# Reading a binder's interface with a cupin protein

An arginine on a loop near the start of the target chain stands out at this site, with side chains from two helices of the starting binder gathered around it. The target is a cupin domain-containing protein from the Terrabacteria group, and the binder is an 86-residue miniprotein.

Target sequence: MRIYNNRNTHLFCGHWNGSPVEIGEAFLTEVSQTEVRHKHPYHEYYVVLEGEAELELEGQRVPLKAGSVVMVEPGEWHEVVAISAQGARWVIIKERSEPNSKIIQD

Starting binder: SNMTFKEIRKEYLELENIYESGEFLDSEDDDPEEKKKKIKKVRRRLEKLLKITERHLKKEKDPYKRKQLLSFKSAVKTIIEDLKNL

Predicted structure:
Amino acid sequence: MRIYNNRNTHLFCGHWNGSPVEIGEAFLTEVSQTEVRHKHPYHEYYVVLEGEAELELEGQRVPLKAGSVVMVEPGEWHEVVAISAQGARWVIIKERSEPNSKIIQD
Amino acid sequence: SNMTFKEIRKEYLELENIYESGEFLDSEDDDPEEKKKKIKKVRRRLEKLLKITERHLKKEKDPYKRKQLLSFKSAVKTIIEDLKNL
């Protein structure tokens, strides 16, 4: 099983090892380490393990704190807009692992 | 000589997609030297994009564009470091 590093995210499984879903873990201390505002045609889940952050989801600010589970629906614009000083750690789950599926806001 | 914001974003997305496909990381049939050449080509493009992005950041004043460029810069640095360790 191959593991990939992307934007401080350790991607454990996905299209490269035959998984239908993509699962990774990230520890982030700055908003600049996160993806720009984007969307994709599948569900994505944040499972927050440690710390605090804020996700902007279609104009609404959604708190991310330990124990939070947040689902992003297909086609919803989202980005992380704040991260606590001690950082935040979460698992990211995408229901499909598709290269080139991300759309970035113009 | 200088890339526009949209050109920087386009080049970033192309390179990110090449990296995410994992094709050059996953090829078991490649001769070790051919794998190194493929990695080096992608790394060189990323290093060039990093310099261009940093140069653009010195003059870009729009907060929205600056936020995106900072995100691209962070990602490109991470990918460059990952490719150096291969």

Plausible as they may be, all structures and binding effects here are computed, not measured. Each variant alters the current lead, the best binder so far, and is judged against it.

## Variant 1

Q: Binder N17 (helix 1) hydrogen-bonds to target N100, L25 (loop) rests on target Y4, and S74 (helix 3) grazes target S32 and Q33. Is N17→T/L25→V/S74→L predicted to be favourable?

A: No, unfavourable. No reliable pose emerges. Shorter side chains at 17 and 25 may fall short of their partners, but no substitution is isolated.

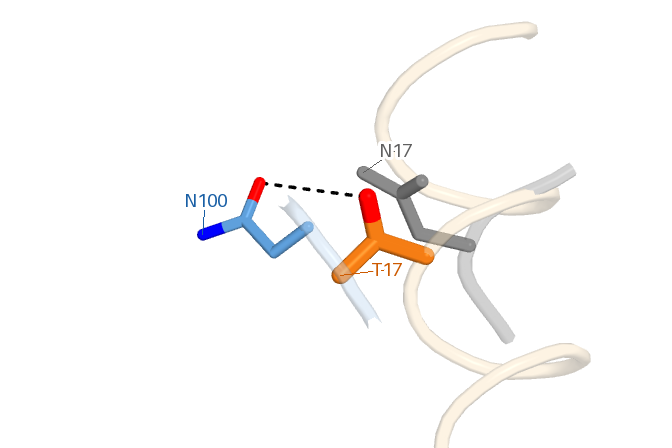
N17→T beside target N100, with the old side chain gray, the new one orange and target residues blue. Each close-up shows one of several predicted models, with close polar atoms joined by dashes; the text goes by what most predictions agree on, which may be fewer bonds.

## Variant 2

Q: Binder Y19 (helix 1) packs against target N5 and hydrogen-bonds to its backbone; L25 meets target Y4, and A75 (helix 3) target R7. True or false: Y19→F/L25→M/A75→S should favour binding.

A: False; predicted binding weakens, and the pose is uncertain. Phenylalanine lacks tyrosine's hydrogen-bonding hydroxyl, one possible cause among several.

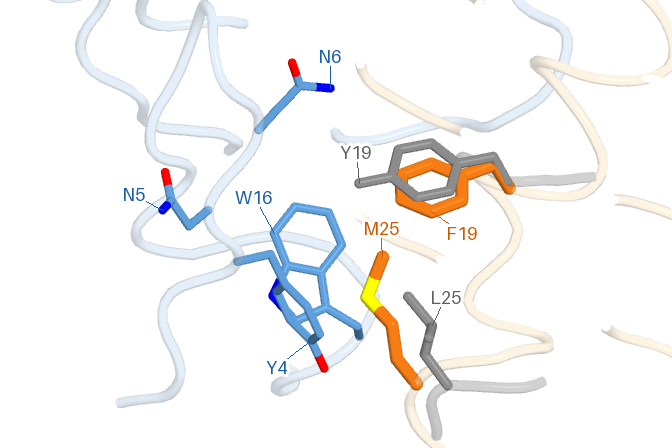
Y19→F/L25→M with target Y4, N5, N6 and W16.

## Variant 3

Q: Binder A75 sits against target R7. How does predicted binding shift with A75→F?

A: Downward. The binder cannot be placed with confidence; perhaps a ring fits poorly where a methyl group sufficed.

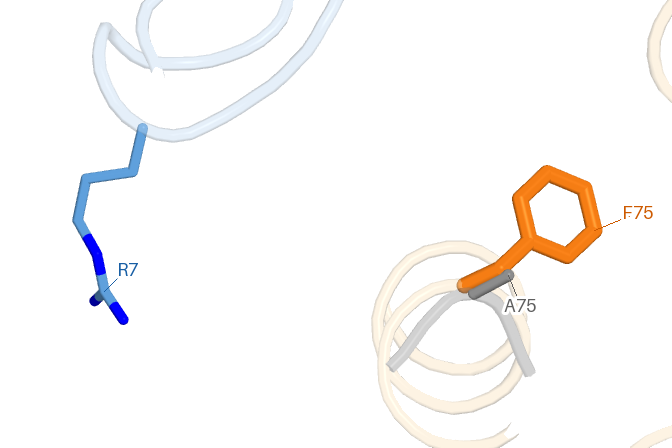
A75→F beside target R7.

## Variant 4

Q: Binder Y19 lies against target N5, bonding to its backbone. Is Y19→W predicted to improve on the current lead?

A: Yes, and it becomes the current lead. W19 keeps that bond, packs against target Y4 and hydrogen-bonds to it through its own backbone. Indole probably helps by combining a broad face with a hydrogen-bond donor. Binder E20 gains a salt bridge to target K102, while those from binder E16 and D26 to target R7 and R2 disappear.

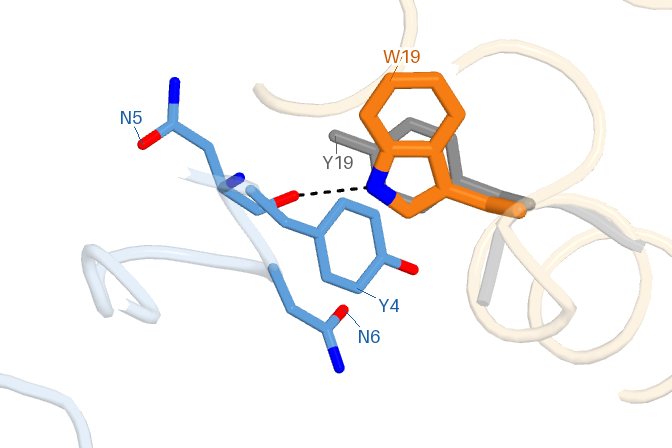
Y19→W with target Y4, N5 and N6.

## Variant 5

Q: Binder N17 touches target N100, L25 lies against target Y4 and W16, and Q68 (helix 3) meets target V36. How does N17→H/L25→Q/Q68→E alter modelled recognition?

A: It worsens sharply, leaving no dependable pose. Added polarity and charge beside hydrophobic target residues may be responsible.

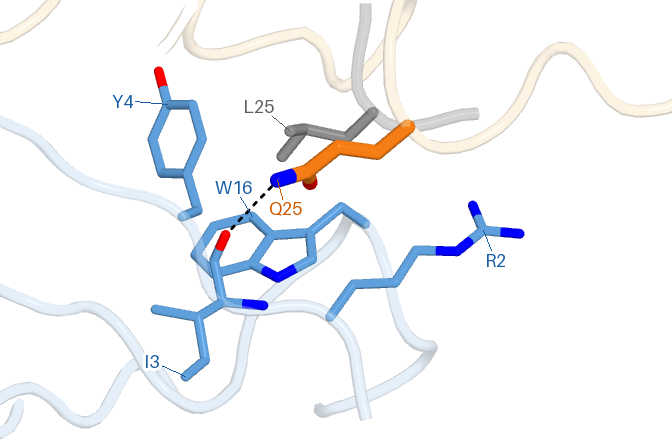
L25→Q with target R2, I3, Y4 and W16.

## Variant 6

Q: Binder Y64 (helix 3) has no consistent partner in the current lead. Is Y64→R predicted to be favourable?

A: It is neutral and is not kept. R64 hydrogen-bonds to the backbone of target D106, but a bond to the chain's last, possibly mobile, residue may be worth little.

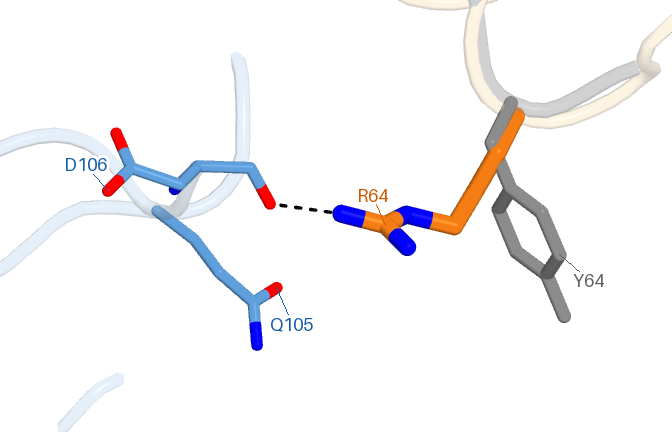
Y64→R near target Q105 and D106.

## Variant 7

Q: Binder L13 (helix 1), Q68 and A75 rest against target I104, V36 and R7, respectively. True or false: L13→M/Q68→F/A75→E should favour binding.

A: False; predicted binding falls steeply, with no trustworthy pose. Crowding is plausible, though the three effects cannot be separated.

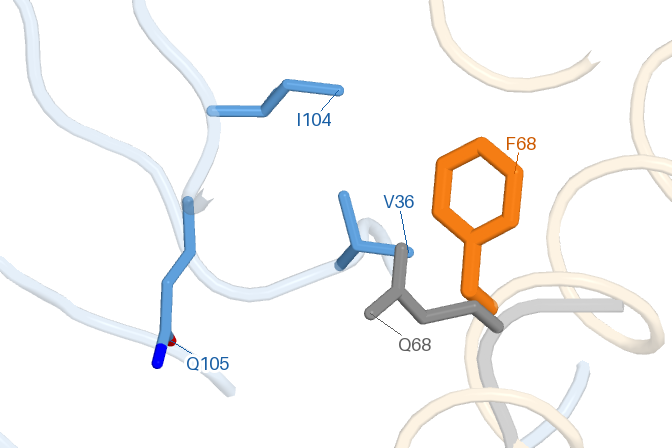
Q68→F with target V36, I104 and Q105.

## Variant 8

Q: Binder K67 (helix 3) forms a salt bridge with target E79; D26 (loop) and D82 (helix 3) only brush target R2 and N5. How does predicted binding shift with D26→L/K67→E/D82→F?

A: Far downward, and the pose is unresolved. Charge reversal opposite target E79 is a natural suspect, but is not tested alone.

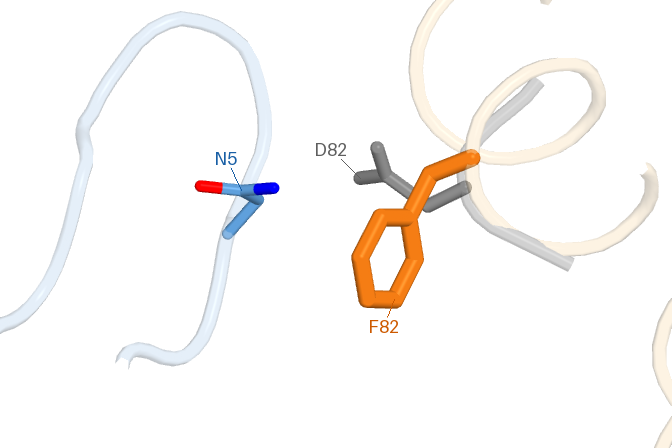
D82→F near target N5, laid onto the earlier design's pose.

## Variant 9

Q: Binder R9 (helix 1) hydrogen-bonds to the backbones of target I104 and Q105, packs against I104 and D106, and forms a salt bridge with D106. Is R9→K predicted to be an improvement?

A: No, a step backward, despite new contacts elsewhere. K9 retains only the bond to target Q105. Charge alone seems insufficient without arginine's flat group of hydrogen-bond donors.

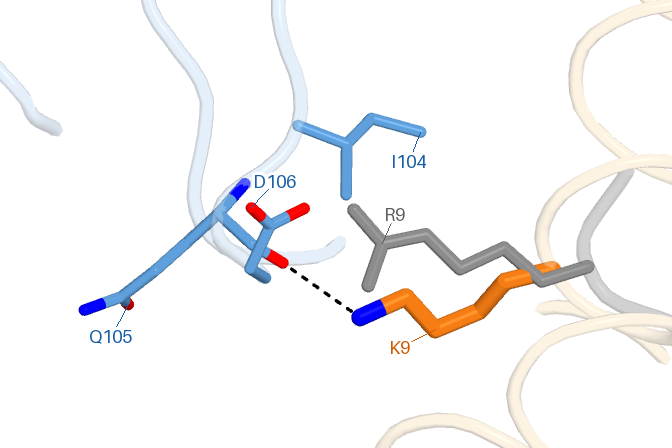
R9→K with target I104, Q105 and D106.

## Variant 10

Q: Binder W19 lies against target Y4 and bonds to the backbone of target N5. How does W19→L alter modelled recognition?

A: It worsens greatly, and no convincing pose remains. Leucine offers neither an aromatic face nor a side-chain donor, which likely explains the loss.

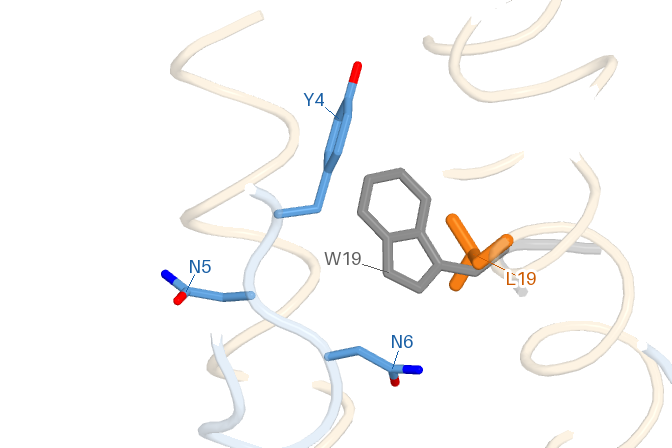
W19→L with target Y4, N5 and N6.

## Variant 11

Q: Binder R9 engages the target's tail, I104 to D106. Is R9→Y predicted to be favourable?

A: No, strongly unfavourable, with no secure placement. Tyrosine presumably replaces neither the charge nor the multiple donors that suit this acidic chain end.

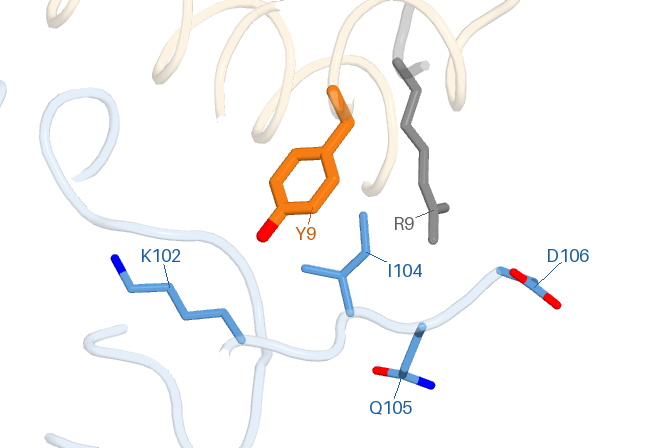
R9→Y with target K102, I104, Q105 and D106.

## Variant 12

Q: Binder R9 and L13 both touch target I104, while S74 skims target N8, S32 and Q33. True or false: R9→Q/L13→I/S74→R should favour binding.

A: False; predicted binding is much weaker and the pose doubtful. Losing R9 could suffice, given variants 9 and 11, though the other substitutions may contribute.

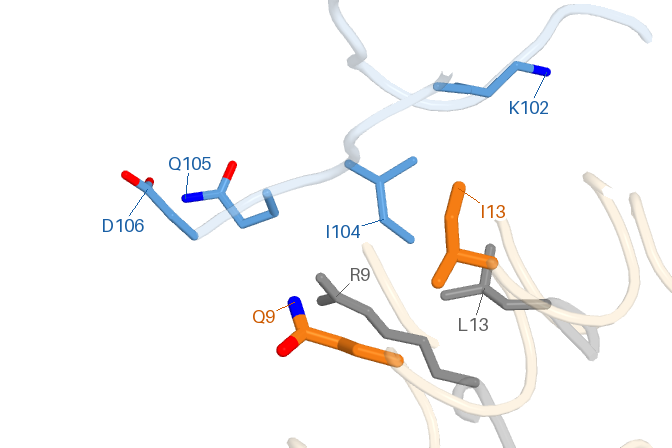
R9→Q/L13→I with target K102, I104, Q105 and D106.

## Variant 13

Q: Binder E16 and E20 (helix 1) pair with target K102 but lie near the like-charged target E35. E20 also hydrogen-bonds to target N6, and binder K67 pairs with target E79. How does predicted binding shift with E16→N/E20→Q/K67→A?

A: Steeply downward, without a credible pose. Removing these salt bridges together probably outweighs any relief from repulsion.

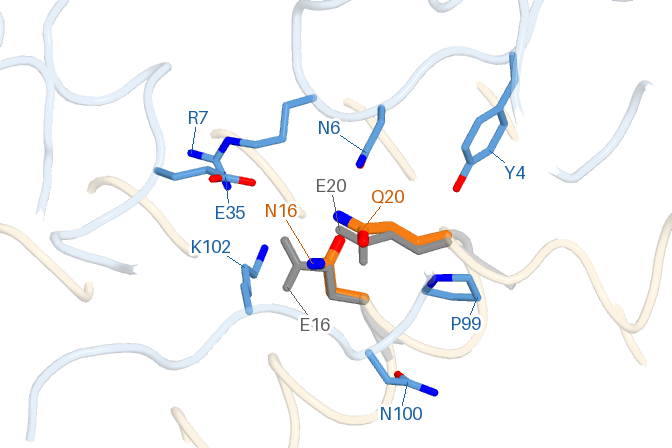
E16→N/E20→Q laid onto the earlier design's pose, near target N6, R7, E35 and K102.

## Variant 14

Q: Binder K67 makes a salt bridge with target E79. Is K67→R predicted to be an improvement?

A: Yes, and it becomes the current lead. R67 keeps the bridge, packs against target V31 and V36, and hydrogen-bonds to target T34 and the backbone of E35. Arginine's reach and extra donors probably let it serve several partners at once.

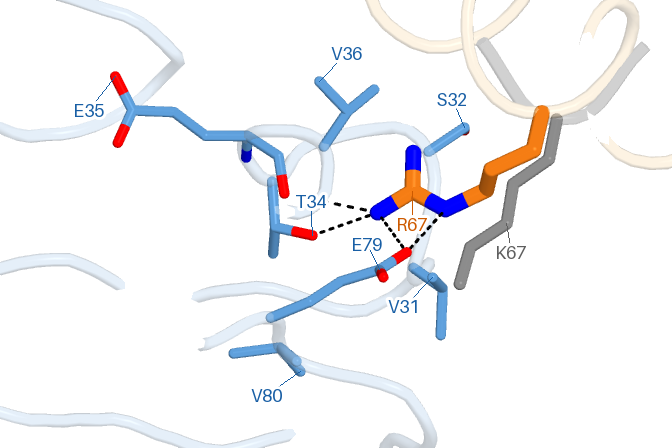
K67→R with target V31, T34, E35, V36 and E79.

## Variant 15

Q: Binder E20 bonds to target N6 and pairs with target K102, close to target E35. How does E20→Y alter modelled recognition?

A: It is essentially unchanged, so the current lead stays. Y20 packs against target H15, E22 and P99 and hydrogen-bonds to E22, while its backbone still bonds to target Y4 and H15. The gains apparently just offset the lost polar contacts.

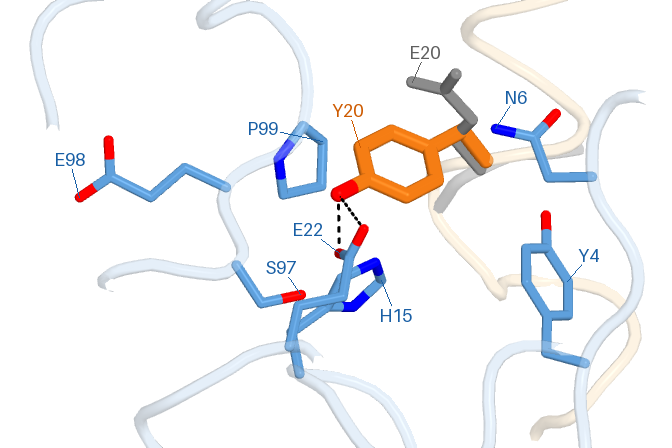
E20→Y with target N6, H15, E22 and P99.

## Variant 16

Q: Binder T78 (helix 3) only grazes target R7 and N8. Is T78→W predicted to be favourable?

A: No, unfavourable. W78 packs against both and hydrogen-bonds to N8, but binder N17, E20 and S71 lose hydrogen bonds to target N100, N6 and R7, respectively. The bulky ring may nudge the binder out of position.

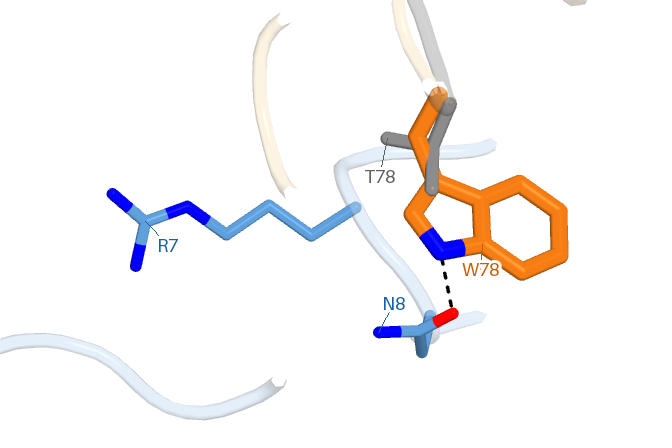
T78→W beside target R7 and N8.

## Variant 17

Q: Binder E16 pairs with target R7 and K102, E20 with target K102, and S74 lightly touches target N8, S32 and Q33. True or false: E16→D/E20→Y/S74→N should favour binding.

A: True; predicted binding improves, and the current lead takes all three. D16 keeps only the K102 bridge and remains near target E35. Y20 hydrogen-bonds to target E22 and packs against E22, E98 and P99. N74 rests on target S32 and Q33, and binder Y12 gains target E35 and I104. Since E20→Y alone is neutral, the benefit probably needs one or both companions.

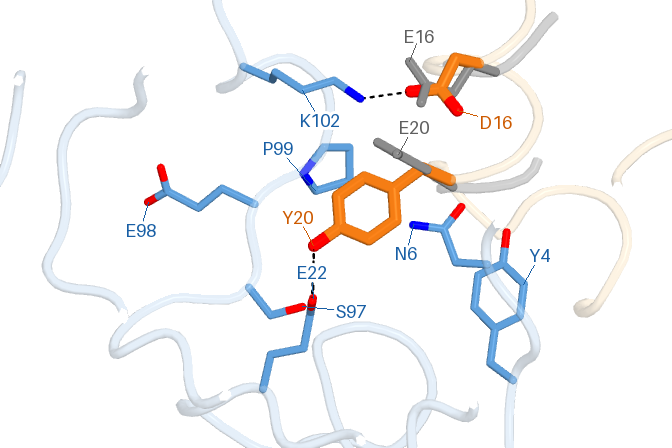
E16→D/E20→Y with target E22, E98, P99 and K102.

## Variant 18

Q: Binder L13 rests on target I104 and T78 on target R7, which A75 barely reaches. How does predicted binding shift with L13→M/A75→F/T78→W?

A: Downward. M13 adds target K102, F75 finds no consistent partner, W78 lies against target N6, and binder Y12 loses target E35. Both rings also fare poorly alone in earlier leads, suggesting that bulk is unwelcome here.

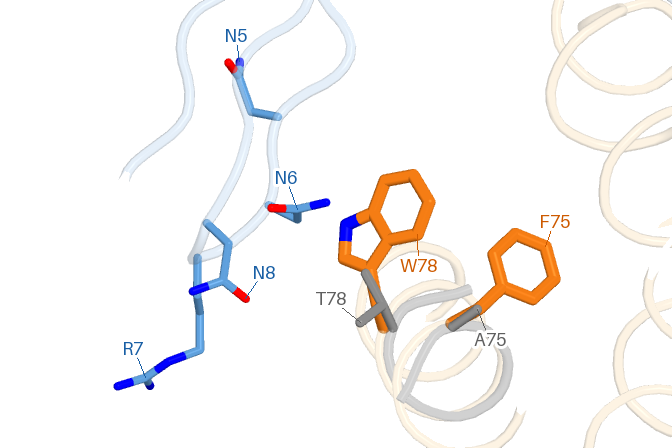
A75→F/T78→W with target N5, N6, R7 and N8.

## The final design

The best design is variant 17, carrying E16→D/Y19→W/E20→Y/K67→R/S74→N. It is predicted to bind far better than the start, with a confidently modelled interface.

Final binder: SNMTFKEIRKEYLELDNIWYSGEFLDSEDDDPEEKKKKIKKVRRRLEKLLKITERHLKKEKDPYKRRQLLSFKNAVKTIIEDLKNL

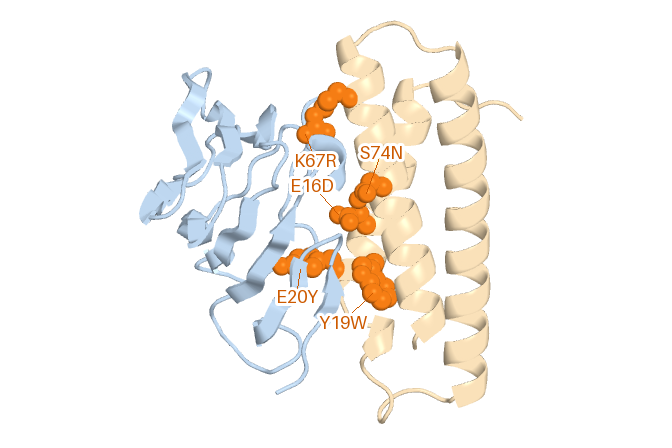
The final complex, with the target pale blue, the binder pale orange and side chains that differ from the start as orange spheres.

## What this target wants

The predictions favour tryptophan at binder position 19, against target Y4, and arginine at 67, linking target E79 to the T34–E35 loop. They also favour arginine at 9, packed against target I104 and D106. Each preference is supported by single substitutions.

Aspartate at 16 facing target K102, tyrosine at 20 facing target E22 and P99, and asparagine at 74 facing target S32 and Q33 are favoured as a set. Binder L13 and L25 supply hydrophobic packing, while N17 and Q68 meet target N100 and V36; none of these four is tested alone.

The predictions discourage leucine at 19, lysine or tyrosine at 9, large rings at 75 or 78 near target R7 and, more tentatively, losing the positive charge at 67. An added contact seems useful only when it is worth more than those it displaces.